The starting design was a 65-residue minibinder that laid its β-sheet and C-terminal tail against a DUF664 domain-containing protein from Flavobacteriaceae.

Target sequence: MNRIISHKNYDYQIGILVCEMEISRSITYALTENLSKTDLDYNFDKHSNSIGTLLLHFAITEFKFQLNYILKRQISEEEYKKYIGGAPFMMHKRMVHGNDLEYYINDLKKIRKHTLHELKSLNDEWLFKDVATPLGENTGNHYYMLRHLIDDEIRHQGQIKLILKRLHSDKYNFN

Starting binder sequence: MEEQKKKALEAAKKFLAKKGVTEVELLSLDYKDDFFWLKFRNKKGELIKIVVSEEYQVDPINFLI

A model of the two together, with the target as the first chain:
């Protein structure tokens, strides 16, 4: 589908963002379809992220969005330990390996289901309210934070496409 | 202790200073599961949780950034 339409179950601006979230995520699903555990763990050099790491990164980024801006609670140590390998400053430690595609996709779907549920009870005025965080710096509004979530996934889709090109070249192009 | 914990605290405070957060009270610093787990209280009494790796890289657990 090549249209941005406000999803009817949401307030108008939120519904537009939900449509954009769904379109972006559908591209992630298409890019990762049928990848094996080995494909998901592949690194093409010392500094690259694996696709599995990037999928975990999408999960923790959206989970933090829910907790910080909607639910207003702290992530537990146990919750964080599940996702630490996808945290922005920890990804290069290569803590993420050995999981099949369903591990990542089911978690992404579960987190997204909760995000969409919570967004149904919010209105467009919430989008334009400033966020309050203990860090204080980079104050923005909820619209910026939700837009950032969408944009982060899109940027990393470019990285996934590059990894896939390298992966396919290594598999098939040696002859 | 000692030296590693001092480096983790320094890394966490440097990160917070870059975010403009300089008036914090350290509540706890624990090393467990190969990470340093730090808790601070800001001037408003709000909790800030930070994880620091053994390579002294910092994640502000609760925020996108």
């Amino acid at each position: 589908m090549n249209r941005i339409i406000s999803h009817k179950n949401y307030d108008y601006q939120i519904g537009i963002l939900v449509c954009e979230m769904e379109i972006s995520r559908s591209i992630t699903y298409a890019l990762t379809e049928n990848l094996s555990k080995t494909d998901l763990d592949y690194n093409f050099d010392k500094h690259s992220n694996s696709i599995g790491t990037l999928l975990l990164h999408f999960a923790i980024t959206e989970f933090k969005f829910q907790l910080n801006y909607i639910l207003k609670r702290q992530i537990s140590e146990e919750e964080y330990k599940k996702y630490i390998g996808g945290a922005p400053f920890m990804m290069h430690k290569r803590m993420v390996h050995g999981n099949d595609l369903e591990y990542y996709i089911n978690d992404l779907k579960k987190i997204r289901k909760h995000t969409l549920h919570e967004l149904k009870s919010l209105n467009d005025e919430w989008l334009f309210k400033d966020v309050a965080t203990p860090l204080g710096e980079n104050t923005g509004n909820h619209y910026y934070m939700l837009r950032h979530l969408i944009d982060d996934e899109i940027r990393h889709q470019g990285q996934i496409k590059l990894i896939l090109k390298r992966l396919h070249s290594d598999k098939y192009n040696f002859n | 202790m000692e030296e590693q914990k001092k480096k983790a605290l320094e890394a966490a405070k440097k990160f917070l200073a870059k975010k403009g957060v300089t008036e914090v009270e350290l509540l706890s610093l624990d090393y467990k599961d190969d990470f340093f787990w730090l808790k601070f209280r800001n001037k408003k009494g709000e909790l800030i949780k930070i994880v620091v790796s053994e390579e002294y890289q910092v994640d502000p657990i609760n925020f996108l950034i």

On the sheet, binder F35, W37, V51 and S53 covered the target surface around Y80, I84 and M90. Binder K32, D33, E55 and D59 formed salt bridges with target E77, K81, K93 and K64, respectively. Binder V21, E46, I48 and F63 gathered around the target's P134–L135 loop, while the tail's last two residues reached target H148.

All structures and effects described here came from computation and were not checked by experiment. Each variant carried one or more swaps in the binder and was compared with the working design, the best one up to that point.

## Variant 1

With S53W and F63Y, predicted affinity fell sharply, and no reliable pose emerged. Binder S53, on strand 3, had sat against target M90 and K93, and F63, in the tail, against target T133, P134 and L135. Tryptophan may have been too bulky, or tyrosine's hydroxyl poorly accommodated.

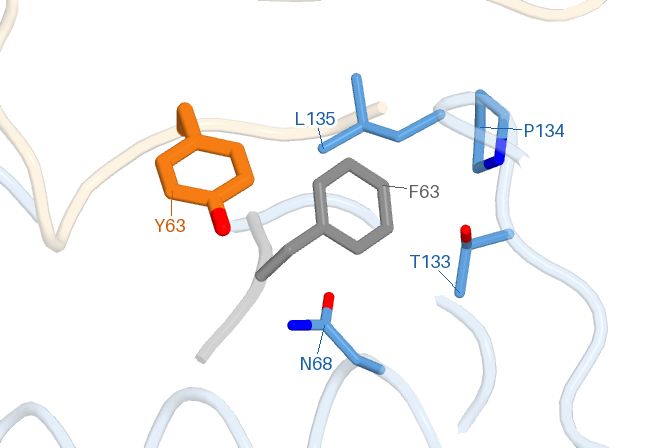
F63Y near target T133, P134 and L135, overlaid on the earlier pose, with the old side chain gray, the new one orange and target residues blue. The close-ups each come from a single predicted structure, whose polar contacts are dashed; some don't hold up in repeat predictions, and the text doesn't count them.

## Variant 2

F35S and E46H lowered predicted affinity and left the binder's placement uncertain. On strand 2, F35 had covered target I84, M90, K93 and M95, a largely greasy surface that serine was probably too small to shield. E46, on strand 3, had touched target P134, so its replacement could also have mattered.

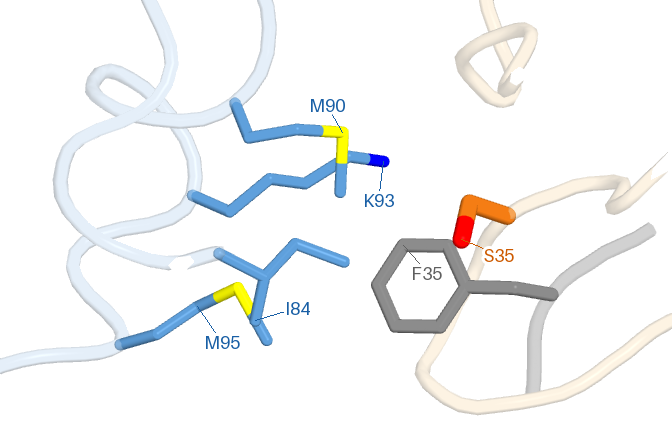
F35S with target I84, M90, K93 and M95.

## Variant 3

Predicted affinity dropped with L47V and D59I, and the complex could not be modelled with confidence. L47 had only grazed the target, but D59, on strand 4, had made a salt bridge to target K64 and a hydrogen bond to Y80. Isoleucine's side chain can make neither, which made it the likelier cause.

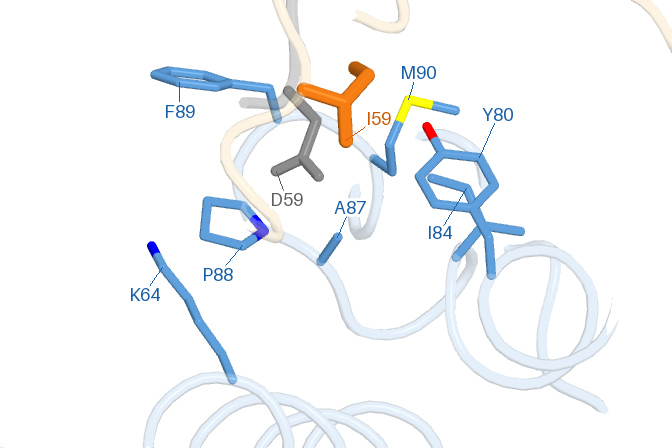
D59I with target K64, Y80 and M90.

## Variant 4

K19V and I61H brought a fall in predicted affinity, with no dependable pose. K19, in the binder's helix, had been peripheral, whereas I61, in the tail, had nestled against target I75 and Y80. A polar ring may have fitted that spot badly, although neither swap was tried alone.

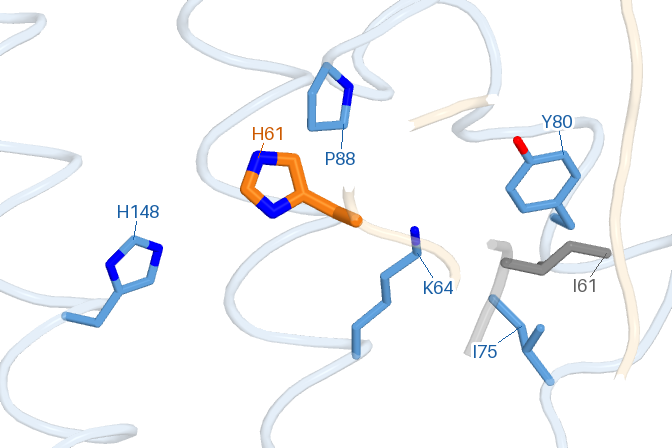
I61H overlaid on the earlier pose, near target K64, I75 and Y80.

## Variant 5

Combining D33L, S53A and L64I cut predicted affinity steeply and gave no trustworthy pose. Leucine removed the charge that binder loop residue D33 had paired with target K81, and alanine removed a hydroxyl beside target M90 and K93. Isoleucine reshaped a tail residue that had touched target T61, Y69 and H148. Their separate effects could not be resolved.

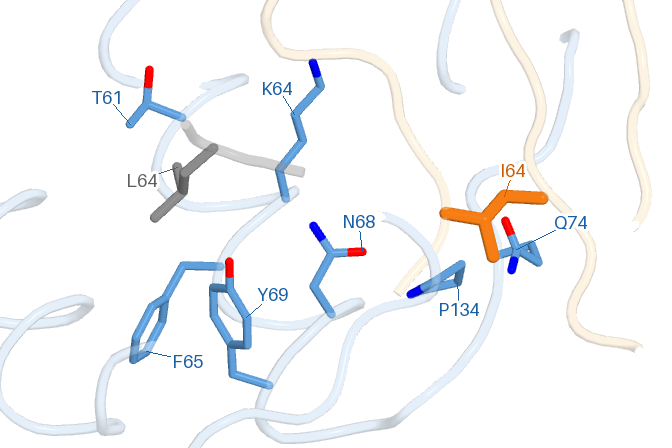
L64I overlaid on the earlier pose, near target T61, F65 and Y69.

## Variant 6

K49Q raised predicted affinity. On strand 3, the lysine had hydrogen-bonded to the backbone of target I75, and the glutamine bonded to target Q74 instead. A neutral amide may have suited this uncharged stretch of loop better, being less costly than a charge to withdraw from water. The variant became the working design.

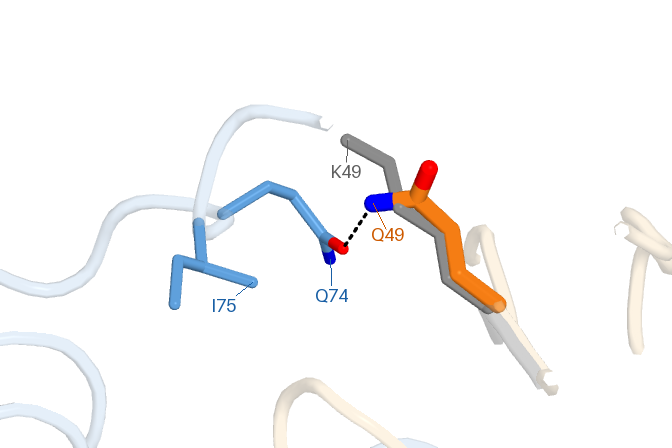
K49Q with target Q74 and I75.

## Variant 7

With I48L and F63W, predicted affinity declined. Leucine on strand 3 kept isoleucine's contacts with target P134 and L135. Tryptophan in the tail still touched target T133 and L135 but lost P134, suggesting that the larger ring fitted the loop less well. A new contact between binder D59 and target M90 did not compensate.

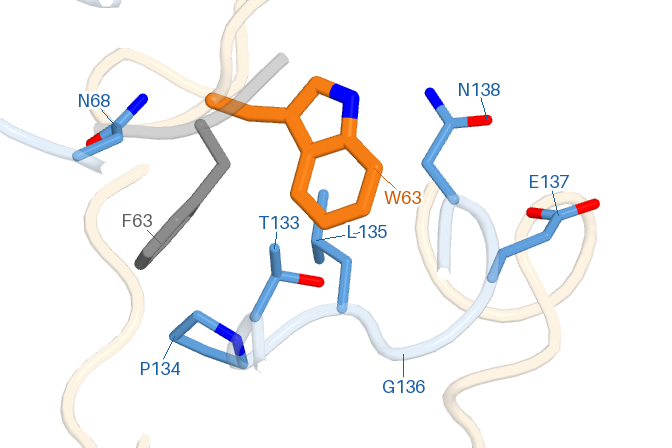
F63W with target T133, P134 and L135.

## Variant 8

V51Y and P60H sent predicted affinity far down, leaving the pose in doubt. V51, on strand 3, had rested on target Y80, and P60, on strand 4, on target L135. Both replacements were larger and more polar, so crowding was a plausible explanation.

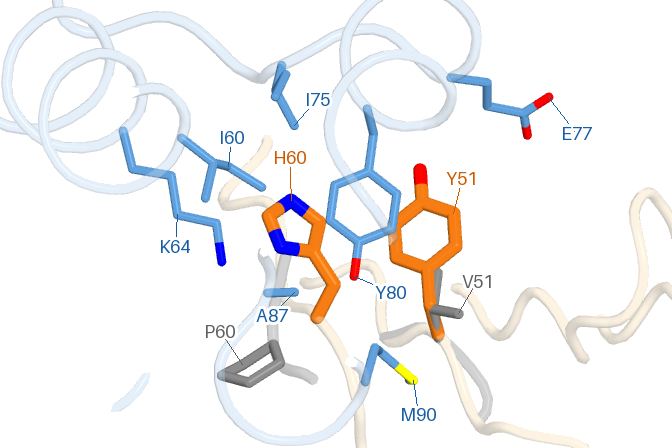
V51Y and P60H overlaid on the earlier pose, near target K64, Y80 and M90.

## Variant 9

K39L alone reduced predicted affinity. The strand 2 lysine had lain at the fringe of target E77, and leucine merely brushed Q74. Nearby contacts reshuffled, with binder F35 losing target K93 and W37 losing K81 while others formed. Removing a positive charge near E77 may have hurt, but the contacts gave no clear explanation.

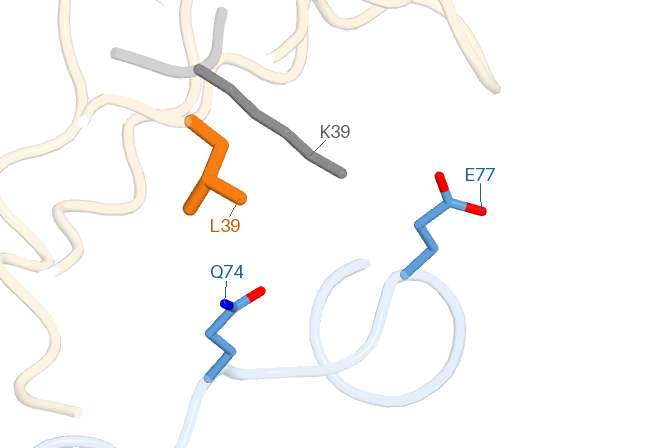
K39L with target Q74 and E77.

## Variant 10

A large fall in predicted affinity followed N42S and D59N, and no convincing pose remained. N42, on strand 2, had hydrogen-bonded to the backbone of target P134, which serine might not reach. Asparagine at 59 kept aspartate's shape but could not form its salt bridge to target K64. Together with variant 3, this hinted that the charge mattered.

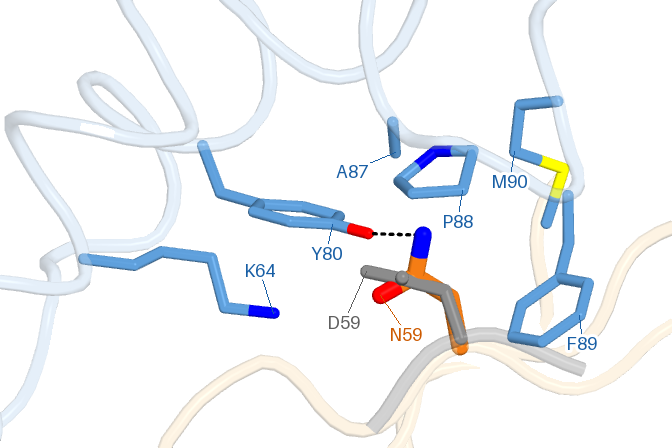
D59N with target K64, Y80 and F89.

## Variant 11

F63E and L64I lifted predicted affinity. Glutamate kept only target L135 among the old ring's partners. Binder L64 had by now been only skimming the target, but isoleucine settled among target K64, F65, Y69, M145 and H148, and its backbone hydrogen-bonded to Y69 and H148.

Better seating of the tail in this largely hydrophobic pocket probably explained the gain. L64I had also appeared in variant 5, however, so it did not ensure a rise in every combination. Both swaps were carried forward.

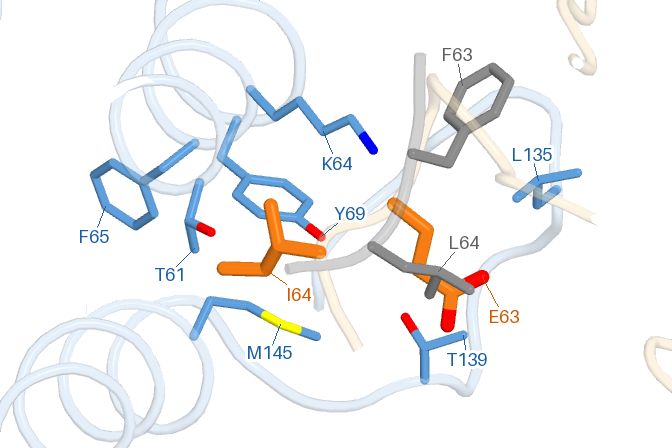
L64I and F63E with target F65, Y69, L135 and M145.

## Variant 12

Predicted affinity went down with Q49M, P60M and I65Q. Methionine at 49 still touched target Q74 but lost glutamine's hydrogen bonds to Q74 and the I75 backbone. At the tail's tip, glutamine exchanged contacts with target Y144 and M145 for P88. These losses may have outweighed the gains of binder M60, which reached target P134 and L135 and made a backbone hydrogen bond to K64.

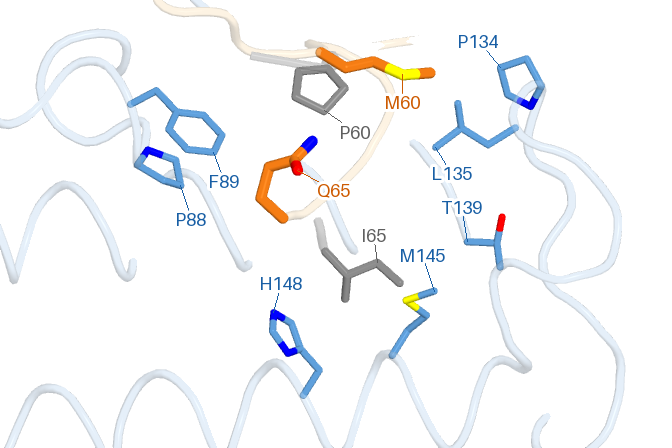
I65Q and P60M with target P88, P134, L135 and H148.

## Variant 13

W37K, E46W and I64V lowered predicted affinity greatly, and the binder found no well-defined position. Lysine removed the broad strand 2 ring lying on target E77 and Y80, tryptophan added bulk beside target P134, and valine shortened the tail's pocket-filling side chain. Any of these could have contributed.

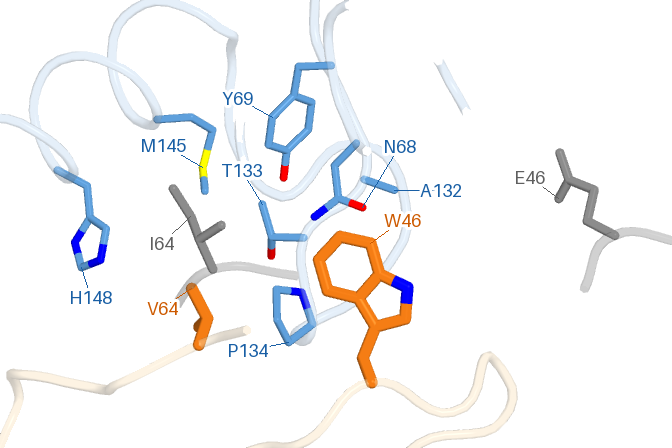
I64V and E46W with target Y69, P134, M145 and H148.

## Variant 14

The single swap E63A caused a steep drop in predicted affinity, with no credible pose. The glutamate's only clear contact had been with target L135, which hardly explained so large an effect. Its length or charge may have helped position the tail.

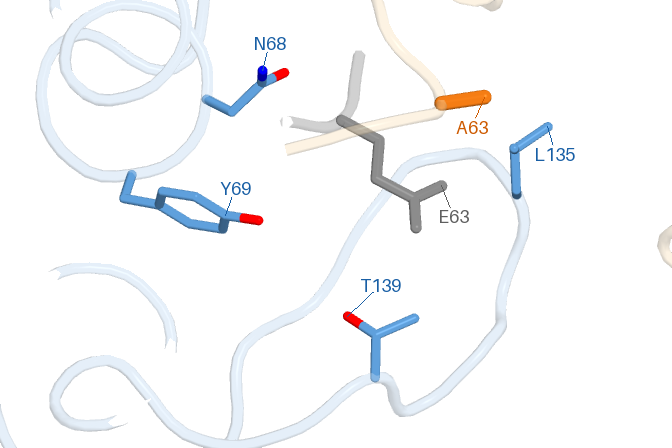
E63A with target N68, Y69 and L135.

## Variant 15

Predicted affinity rose with I61T and I65H. Threonine, β-branched like isoleucine, preserved the contacts with target I75 and Y80 and the backbone hydrogen bond to N68. The terminal histidine left target Y144 and M145, touched P88, and hydrogen-bonded to target H57, T61 and, through its backbone, H148. Those polar partners suggested that histidine drove the gain, though it was not isolated. Both swaps joined the working design.

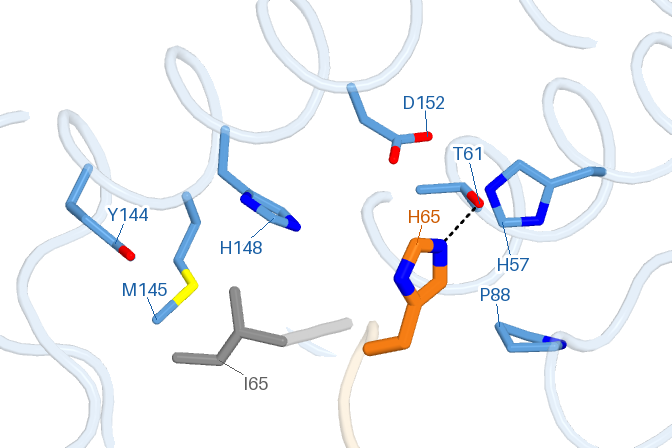
I65H with target H57, T61, P88 and H148.

## Variant 16

S53N and P60A produced a large decline in predicted affinity. The binder shifted, and neither new residue held a steady contact, whereas S53 had touched target F89 and P60 had touched L135. Binder E55 also lost its salt bridge to target K93. Proline restricts the backbone, so removing it may have unsettled strand 4 in this sequence.

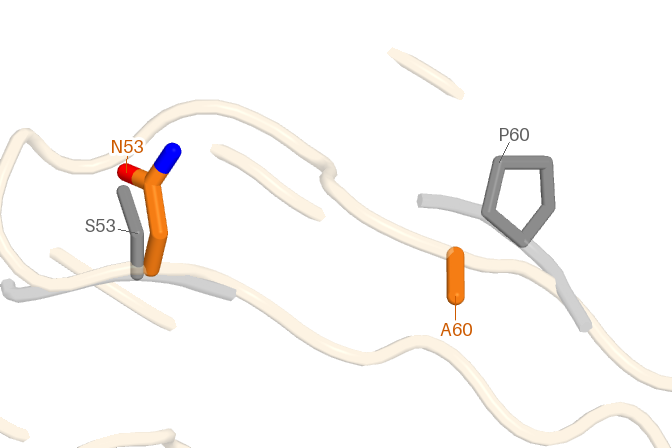
S53N and P60A, with the old binder overlaid on the new pose and no target residue near enough to draw.

## Variant 17

With S53N, V58S and P60A together, predicted affinity climbed above that of the working design. Binder N53 hydrogen-bonded to the backbone of target F89 and lay against F89 and M90. The A60 backbone bonded to target K64, as methionine's had, using an NH group that proline lacks. Binder H65 lost its hold on target H57.

Only V58S separated this variant from the previous one, so it accounted for the reversal in this background. Yet serine, like valine, scarcely reached target F89, suggesting an indirect effect on how strand 4 sat. All three swaps were kept.

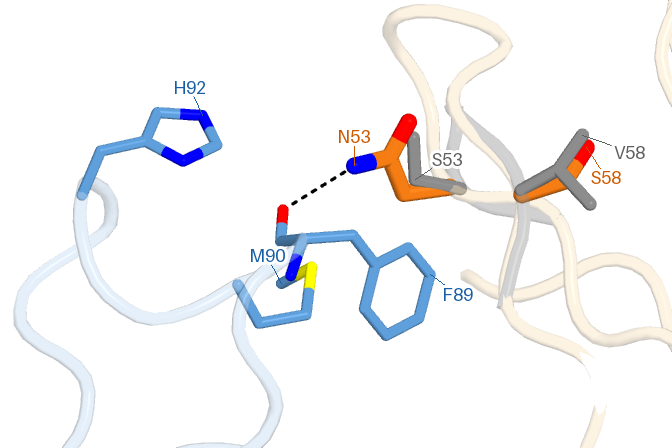
S53N and V58S with target F89, M90 and H92.

## Variant 18

K39R and Q57E left predicted affinity essentially unchanged. Arginine formed a salt bridge with target E77, where lysine had lacked a steady partner. Glutamate, on strand 4, kept touching target F89 and added a hydrogen bond to H92. Meanwhile binder N53 lost its bond to the F89 backbone, and D33 and W37 lost close contacts with target K81. Gains and losses apparently cancelled, and the working design stayed as it was.

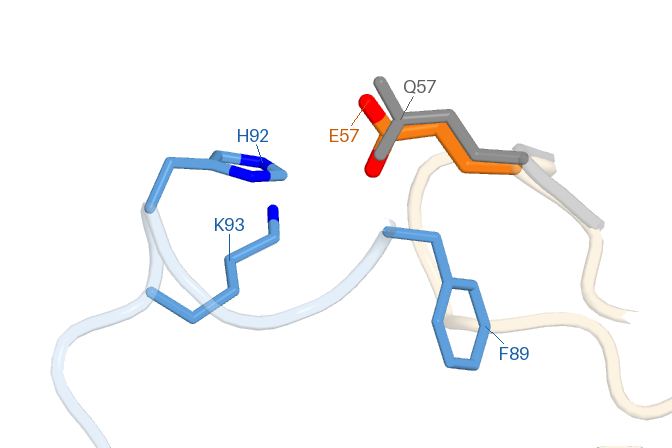
Q57E with target F89, H92 and K93.

## Variant 19

L16S, F35Q and V51N made predicted affinity plunge, and no pose could be trusted. L16, in the binder's helix, had hardly touched the target, though it may have supported the fold. F35 had covered target I84 and M90, and V51 had covered Y80 and F89. Polar amides were probably poor partners for that hydrophobic surface.

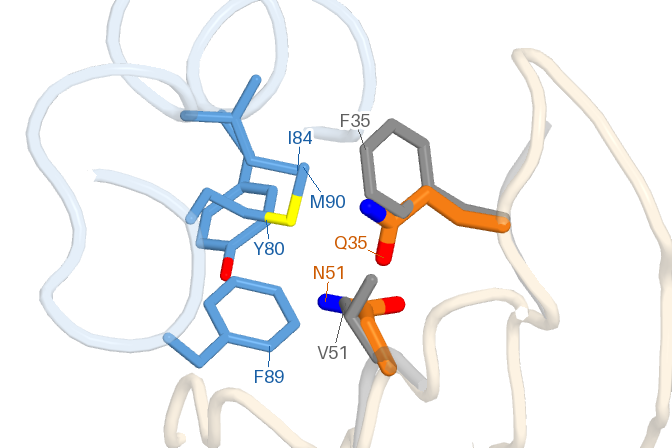
F35Q and V51N overlaid on the earlier pose, near target Y80, I84, F89 and M90.

## What the predictions favored

Variant 17 was the best overall, with a confidently modelled interface and a predicted affinity far above the starting design's. It carried K49Q, S53N, V58S, P60A, I61T, F63E, L64I and I65H.

Final binder sequence: MEEQKKKALEAAKKFLAKKGVTEVELLSLDYKDDFFWLKFRNKKGELIQIVVNEEYQSDATNEIH

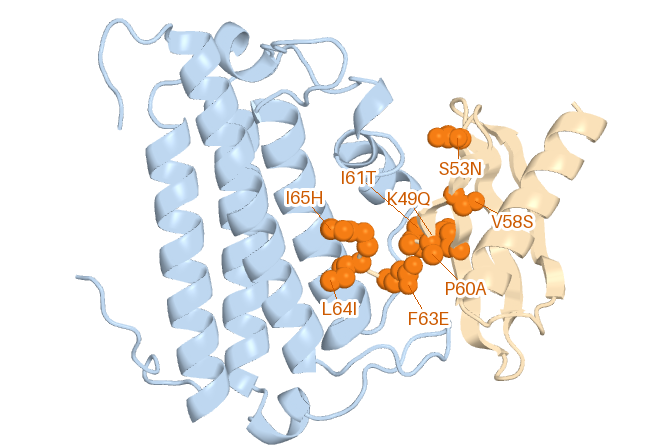
The final complex, with the target pale blue, the binder pale orange and side chains that differ from the start as orange spheres.

The predictions favored hydrophobic cover from binder F35, W37 and V51 over target Y80, I84, F89 and M90, and from V21 and I48 at the P134–L135 loop. In the tail, they favored isoleucine at 64 for the pocket of target F65, Y69 and M145, accompanied by glutamate at 63. A compact, branched residue suited 61, and histidine at 65 ended up hydrogen-bonded to target D152 and H148.

Among polar contacts, they favored aspartate at binder 59 for target K64 and Y80, and glutamine at 49 for the Q74–I75 loop. Asparagine at 53 and alanine at 60 helped only in company with serine at 58.

The clearest things to avoid were alanine at binder 63 and leucine at 39, each tested alone. Evidence from combined swaps also argued against polar replacements at 35 and 51, losing the charge at 59, and larger rings at 53 or 63.